Changing an antibody Fv against a bacterial DUF503 protein

The target, a bacterial DUF503 domain-containing protein: MDDMYVGAMKVRMIVRESHSLKDKRQVLSSIKDKLKNGFNVSVAEIDEQENRQMIVLGIGMVGNESQHVRHELEKIAQALRMHPIAEFVDQTTEVY

The starting Fv, with heavy (H:) and light (L:) chains each numbered sequentially: VH: DVQLKQSGPGLVQPSQSLSITCTVSGFSLTRNRVHWVRQSPGKGLEWLGVIDLKGYKGYNAAFISRLTISKDNSKSQVFFKMNSLQANDTGIYYCGRLLLFGAMDYWGQGTSVTVSS VL: DIQMTQTTSSLSASLGDRVTISCRASQDISKNLNWYQQKPDGTVKLLIYYTSRLYSGVPSRFSGSGSGTDYSLTISNLEQEDIATYFCQQAYSNSLTFGGGTKLEIK

A model of the two together, with the target as the first chain:
């Protein structure tokens, strides 16, 4: 295990102008696709699945250097902060 | 009564800096993001950057080395500063509120900027 | 960056006509597409957001459609006040990009 690190990040976002679960899920799907295409990560909605505006993402990755894992997760966080539709609320990041 | 009102000089000499102040009313900078866009004859409309409700900034990669966006929430003002202007930076610069699924729903009146060669 | 292409840069039509303006993205943008009107005086207004949602106060003769990479703005019953340049804009990526514009003229 000395050469394996696991990064986990939880992010909350709000789609303030969402009118329905359908609206939110369209935005959520777009975010998940963008993250999977741009980064080597696993992404899932881990809470608030029935909330029409709130998105709670769980994001995970593995790597062989702790600093690299942390830097990649921060790149993802910055991309989410600048998302044109969903508004970033907070994050929690851990690397094991 | 949402309004974005822009101020700043219209004529700039090469290699000098451009400063524009966007004063907003009818909404709060602590709850809304403000974006900057320019329109030029050669490149049309270009997104330049954003400042979000918490003061985090995002910039178009082509401008990141010379562009600074900041704000003063208590004065309802967003500040745009771009350094090292050249002739191809001539155009109209807009601030705007981005909300409805990533659309700029309110635009400032624009600041016409001419960089003399 | 996602390139937005409006292949028709200028369009001429008669009053009362139905006009369609096209916009194509270089990749799937999942309906994250907005339309703007720029009047000759430089004033910019939002018309349509998220492909087909009509912005408040915009006449119902404006409509939008599309999916994937192909989108369109339709103006039915063209009026004199519709003389303007129309731009599309994607909001799929954090780096927003605009089409080159389609200038609409009467006659």
């Amino acid at each position: 295990m000395d050469d394996m690190y696991v990064g986990a990040m939880k992010v909350r976002m709000i789609v303030r102008e969402s009118h329905s679960l359908k609206d939110k899920r369209q935005v959520l799907s777009s975010i998940k696709d963008k993250l999977k295409n741009g980064f080597n990560v696993s992404v899932a909605e881990i809470d608030e699945q029935e909330n029409r505006q709130m998105i709670v993402l769980g994001i995970g990755m593995v790597g062989n250097e702790s600093q690299h894992v942390r830097h990649e997760l921060e790149k993802i966080a910055q991309a989410l902060r600048m998302h044109p539709i969903a508004e970033f609320v907070d994050q929690t990041t851990e690397v094991y | 009564d949402v309004q974005l009102k822009q101020s700043g000089p219209g004529l700039v000499q090469p290699s000098q800096s451009l400063s524009i102040t966007c004063t907003v009313s009818g909404f709060s900078l602590t709850r809304n993001r403000v974006h900057w866009v320019r329109q030029s004859p050669g490149k049309g409309l270009e997104w330049l950057g954003v400042i979000d409700l918490k003061g985090y900034k995002g910039y178009n990669a082509a401008f990141i080395s010379r562009l600074t966006i900041s704000k003063d929430n208590s004065k309802s003002q967003v500040f745009f500063k771009m350094n090292s202007l050249q002739a191809n930076d001539t155009g109209i610069y807009y601030c705007g509120r981005l909300l409805l699924f990533g659309a700029m729903d309110y635009w400032g009146q624009g600041t016409s900027v001419t960089v003399s060669s | 960056d996602i390139q937005m292409t409006q292949t028709t840069s200028s369009l001429s039509a008669s009053l009362g006509d139905r006009v369609t303006i096209s916009c194509r993205a270089s990749q799937d943008i999942s309906k994250n597409l907005n339309w703007y009107q720029q009047k000759p005086d430089g004033t910019v207004k939002l018309l349509i957001y998220y492909t087909s949602r009509l912005y408040s106060g915009v006449p119902s003769r404006f409509s939008g459609s599309g999916s994937g990479t192909d989108y369109s703005l339709t103006i039915s019953n063209l009026e004199q006040e519709d003389i303007a340049t129309y731009f599309c804009q994607q909001a799929y990526s954090n780096s927003l990009t605009f089409g080159g514009g389609t200038k609409l003229e009467i006659k």

All structures and binding effects described here are computed predictions, and none has been measured in a laboratory.

What happens when L:Y92A trims a tyrosine in CDR-L3 to alanine?

Result: The mutant comes out far behind in the prediction, so the starting design remains the parent, the best design so far. L:Tyr92 only grazes target Ser30 and Lys34, yet with alanine the Fv has no reliable placement on the target. Such light contacts do not explain the loss, though the ring may help support its loop.

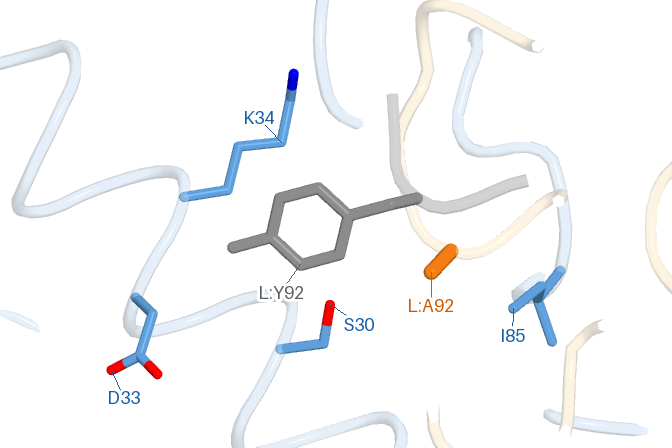
L:Y92A near target Ser30, Asp33, Lys34 and Ile85, with the old side chain gray, the new one orange and target residues blue. In every panel, a dashed line is a polar contact in that particular model; some don't hold up in repeat predictions, and the text doesn't count them.

How does L:N32F, from asparagine to phenylalanine in CDR-L1, affect binding?

Result: Predicted binding is stronger, and this mutant becomes the parent. Where the asparagine brushes target Ser30 and Ile85, the ring packs against both and against Val27. It probably covers this largely nonpolar patch better than a short amide can. Elsewhere, the backbone of H:Phe101 gains a hydrogen bond to target Glu17, while H:Leu99 and H:Leu100 stop packing there and H:Asn32 loses its hydrogen bond to target Arg16.

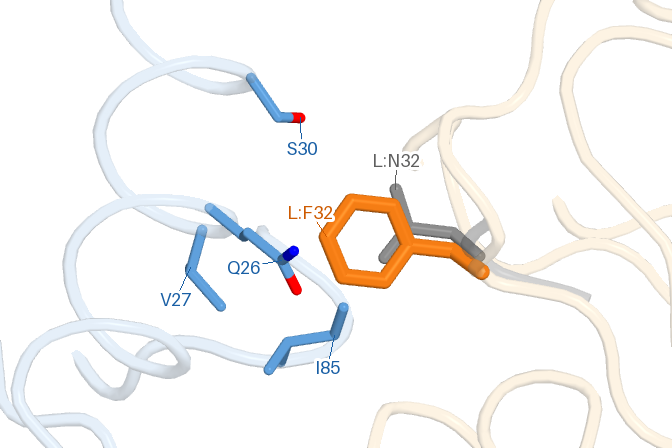
L:N32F beside target Gln26, Val27, Ser30 and Ile85.

What follows when H:R33Y puts tyrosine in place of a CDR-H1 arginine?

Result: Predicted affinity is much lower, and the change is dropped. In the parent, H:Arg33 hydrogen bonds to the backbone of a target loop at His83, Pro84 and Ile85. With tyrosine, no convincing bound arrangement emerges. Arginine offers several donors suited to backbone carbonyls, which a stiff ring with a hydroxyl probably cannot replace.

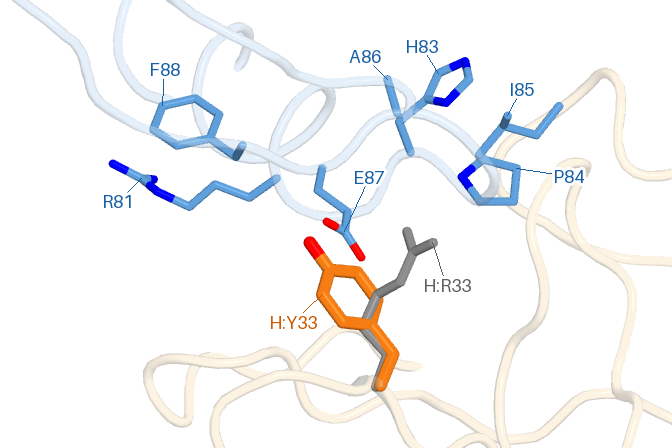
H:R33Y laid onto the parent's pose, near target Arg81 and His83 through Phe88.

How does L:S93D, which brings a negative charge into CDR-L3, fare?

Result: It comes out behind in the prediction, so serine stays. The serine makes only passing contact with target Lys34 and Pro84, whereas aspartate packs against Lys34 and forms a salt bridge with it. However, hydrogen bonds vanish between the L:Tyr92 backbone and Lys34, and between L:Asn94 and the backbone of target Ala79. The new charge pair may be worth less than what its neighbors give up.

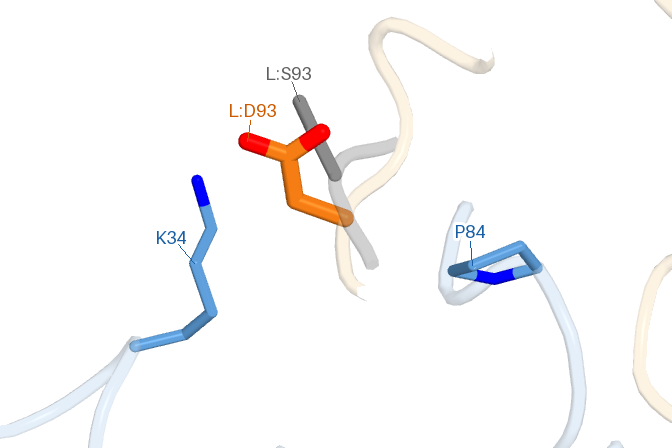
L:S93D with target Lys34 and Pro84.

What does H:Y56W do by enlarging an aromatic side chain in CDR-H2?

Result: Predicted binding is about the same, and the parent is retained. Tryptophan rests against target Arg81 just as tyrosine does, and H:Asn32 regains its hydrogen bond to target Arg16. Either ring can offer a flat face to an arginine, and the extra size appears to add little.

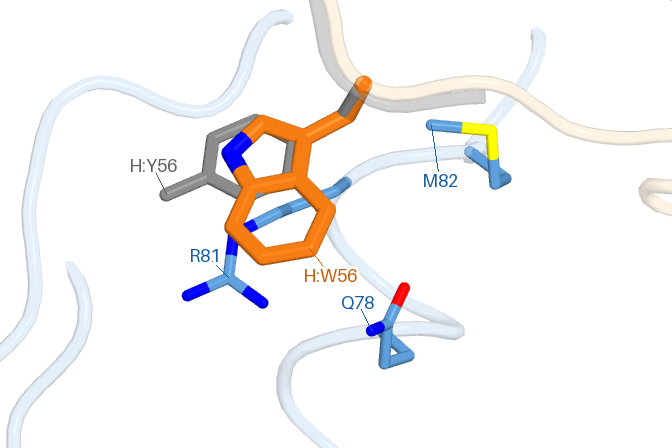
H:Y56W near target Gln78, Arg81 and Met82.

What is the effect of L:N94S, which shortens a polar side chain in CDR-L3?

Result: The mutant is roughly level with the parent in the prediction and is not carried forward. Serine keeps the packing against target Met82 but lacks asparagine's hydrogen bond to the Ala79 backbone. L:Leu96 also stops packing against target Pro84, while H:Asn32 bonds to target Arg16. The lost contacts are either minor or offset by that gain.

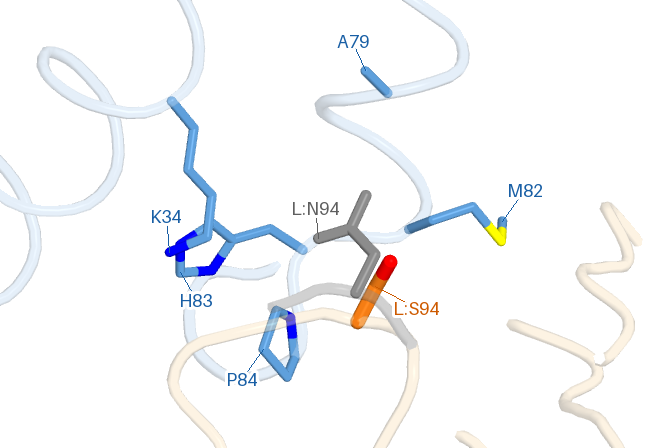
L:N94S among target Lys34, Ala79, Met82, His83 and Pro84.

How does the design respond when H:G58Q gives a CDR-H2 glycine a side chain?

Result: Predicted binding is far weaker, and glycine is kept. Glutamine packs against target Met82, which glycine hardly reaches, and H:Leu100 again meets target Glu17. But H:Arg33 loses its hydrogen bond to the target's Ile85 backbone, and the H:Phe101 backbone loses its bond to Glu17. The added bulk may shift how the heavy chain sits.

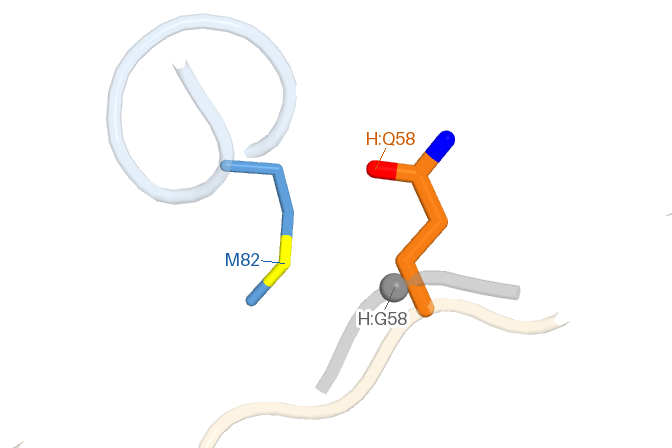
H:G58Q next to target Met82.

What if H:R33G removes the CDR-H1 arginine's side chain altogether?

Result: This mutant falls far behind in the prediction and is set aside. Glycine has nothing with which to reach the backbone of target His83, Pro84 and Ile85, and the complex cannot be modelled with confidence. Since glycine cannot crowd the site, the likely problem it shares with tyrosine is the absence of arginine's hydrogen bonds.

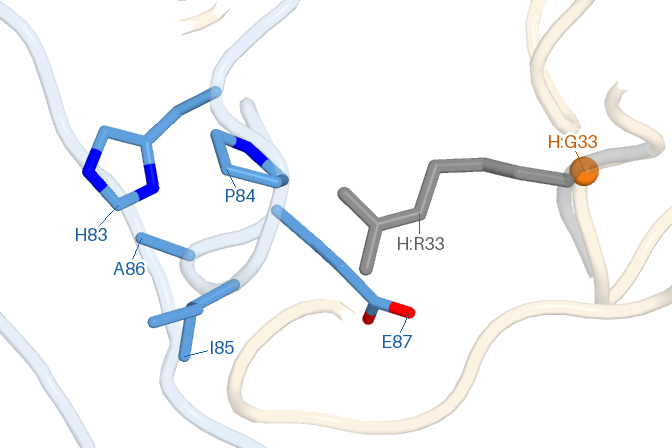
H:R33G laid onto the parent's pose, with target His83 through Glu87.

How does H:Y56L, exchanging the CDR-H2 ring for a branched aliphatic group, compare with the parent?

Result: Predicted affinity is much lower, so tyrosine remains. Leucine still packs against target Arg81 and adds Met82. At target Glu17, packing by H:Leu100 returns, but the hydrogen bond from the H:Phe101 backbone goes. Because tryptophan is tolerated here, the position seems to need an aromatic face, and hydrophobic contact alone appears insufficient.

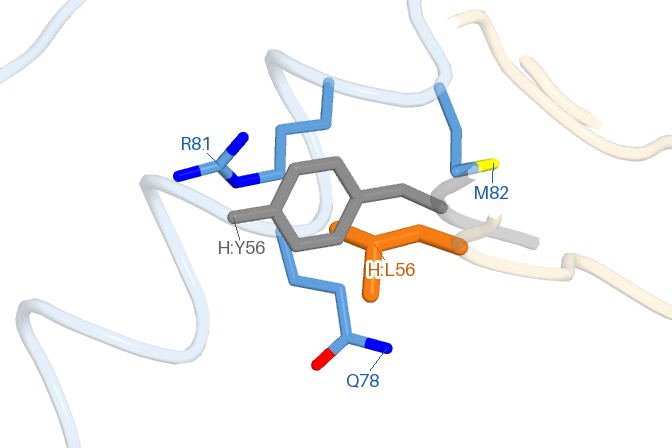
H:Y56L beside target Gln78, Arg81 and Met82.

What comes of H:R33Q, which replaces the CDR-H1 arginine with a neutral amide?

Result: Binding is predicted to be far weaker, and the parent stands. The mutant finds no dependable position on the target. Glutamine can donate hydrogen bonds, but it is shorter and uncharged, suggesting that the hold on the target backbone from His83 to Ile85 depends on arginine's reach, geometry or charge.

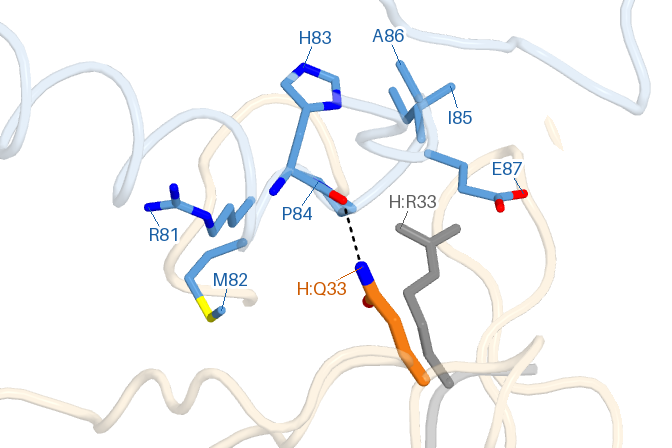
H:R33Q alongside target Arg81 through Glu87.

What happens when H:G102R swaps a glycine in CDR-H3 for arginine?

Result: The prediction puts the mutant far behind, and the change is discarded. Glycine lightly touches target Glu17, Pro84 and Ile85. Although arginine could in principle pair with the glutamate, no trustworthy complex is obtained. There may be too little room, or the loop may need a backbone shape that favors glycine.

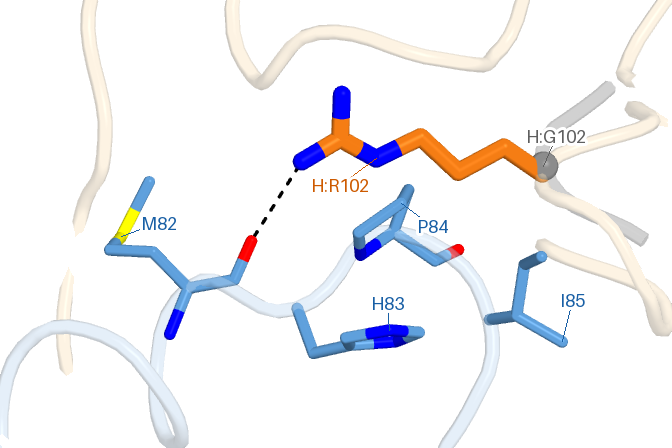
H:G102R near target Met82, His83, Pro84 and Ile85.

How does H:N32S, from asparagine to serine in CDR-H1, turn out?

Result: Predicted affinity is far lower, so asparagine stays. It only skims target Arg16 in the parent, and serine has no consistent target contact. The surroundings rearrange: the backbones of H:Arg31 and H:Phe101 lose hydrogen bonds to target Arg16 and Glu17, respectively, and H:Arg33 trades the backbone of target Ile85 for that of Ala86. New packing appears between H:Asp52 and target Met82, and between H:Leu53 and target Glu87. The asparagine may therefore act mainly by positioning its loop.

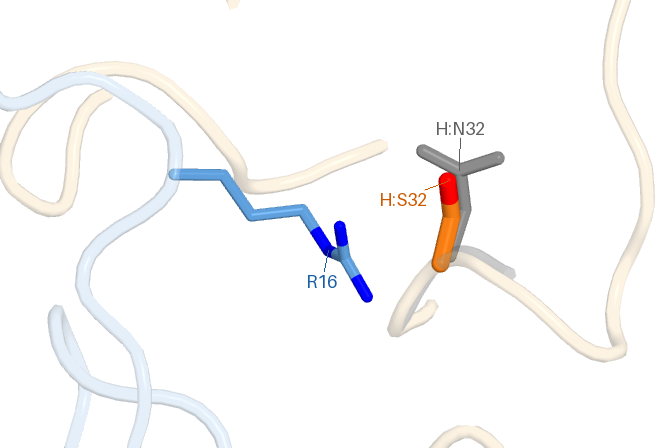
H:N32S with target Arg16.

What does L:S30Y, placing tyrosine at a CDR-L1 serine, do to binding?

Result: The mutant comes out ahead in the prediction and becomes the parent, carrying L:N32F with it. The serine makes no lasting contact with the target. Tyrosine packs against Ser30 and Asp33 on a target helix and hydrogen bonds to Asp33, while its backbone bonds to Gln26. The bond from H:Asn32 to target Arg16 also returns. A long ring with a polar tip plausibly spans a gap that serine cannot.

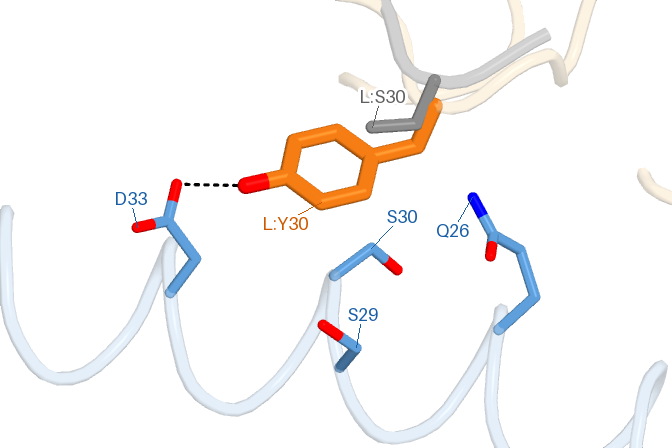
L:S30Y beside target Gln26, Ser29, Ser30 and Asp33.

What is the effect of H:L99R, which adds a positive charge to CDR-H3?

Result: Predicted affinity is higher, making this the new parent. Leucine is only in faint contact with target Arg16 and Glu17, whereas arginine forms a salt bridge with Glu17. H:Leu53 and H:Phe101 gain packing against target Glu87 and Ile85, respectively. The charge pairing and added packing seem to outweigh the loss of hydrogen bonds from H:Asn32 to Arg16 and from the H:Phe101 backbone to Glu17.

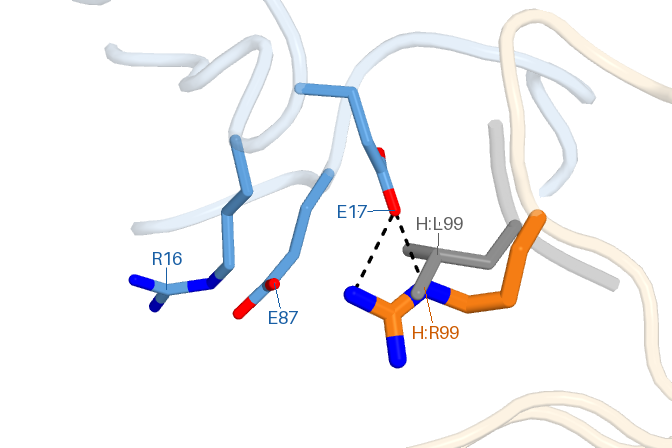
H:L99R with target Arg16, Glu17 and Glu87.

How does this parent respond to H:R33F, which puts a nonpolar ring in CDR-H1?

Result: Predicted binding is much weaker, and arginine is retained. H:Arg33 bonds to the backbone of target His83 and Pro84 and packs against the proline, while phenylalanine merely brushes His83. H:Phe101 also loses its packing with target Ile85. The ring has no hydrogen bond donor, consistent with the inference that this target loop needs arginine's bonding pattern.

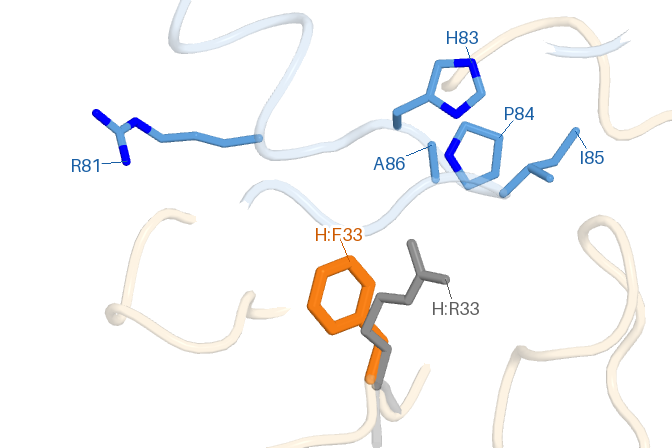
H:R33F near target Arg81 and His83 through Ala86.

The best design combines L:N32F, L:S30Y and H:L99R. It comes out far ahead of the start in the prediction, with a confidently modelled interface.

Its sequence: VH: DVQLKQSGPGLVQPSQSLSITCTVSGFSLTRNRVHWVRQSPGKGLEWLGVIDLKGYKGYNAAFISRLTISKDNSKSQVFFKMNSLQANDTGIYYCGRLRLFGAMDYWGQGTSVTVSS VL: DIQMTQTTSSLSASLGDRVTISCRASQDIYKFLNWYQQKPDGTVKLLIYYTSRLYSGVPSRFSGSGSGTDYSLTISNLEQEDIATYFCQQAYSNSLTFGGGTKLEIK

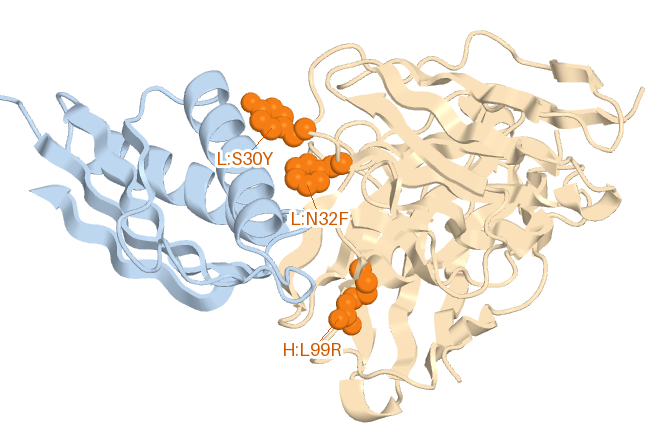
The whole final complex, with the target pale blue, the binder pale orange and the side chains from L:S30Y, L:N32F and H:L99R as orange spheres.

The predictions favor a binder that holds the target loop around Pro84 with arginine at H:33, supported by nonpolar packing from H:Leu98, L:Ala91 and L:Leu96. Along the target helix they favor aromatic side chains: L:Phe32 over Val27, Ser30 and the nearby loop residue Ile85, L:Tyr30 reaching Asp33, and L:Tyr92, which in the best design packs against Ser30 and Lys34 and bonds to Asp33. They also favor arginine at H:99 opposite target Glu17, and tyrosine or tryptophan at H:56 against target Arg81. H:Phe101 adds broad packing and L:Arg53 a salt bridge to target Asp23, though neither is tested by a change. L:94 accepts asparagine or serine.

The predictions argue against replacing H:Arg33, removing the rings at H:56 or L:92, shortening H:Asn32, and putting long side chains at H:Gly58 or H:Gly102. They also disfavor aspartate at L:93, where a new salt bridge comes with the loss of neighboring hydrogen bonds.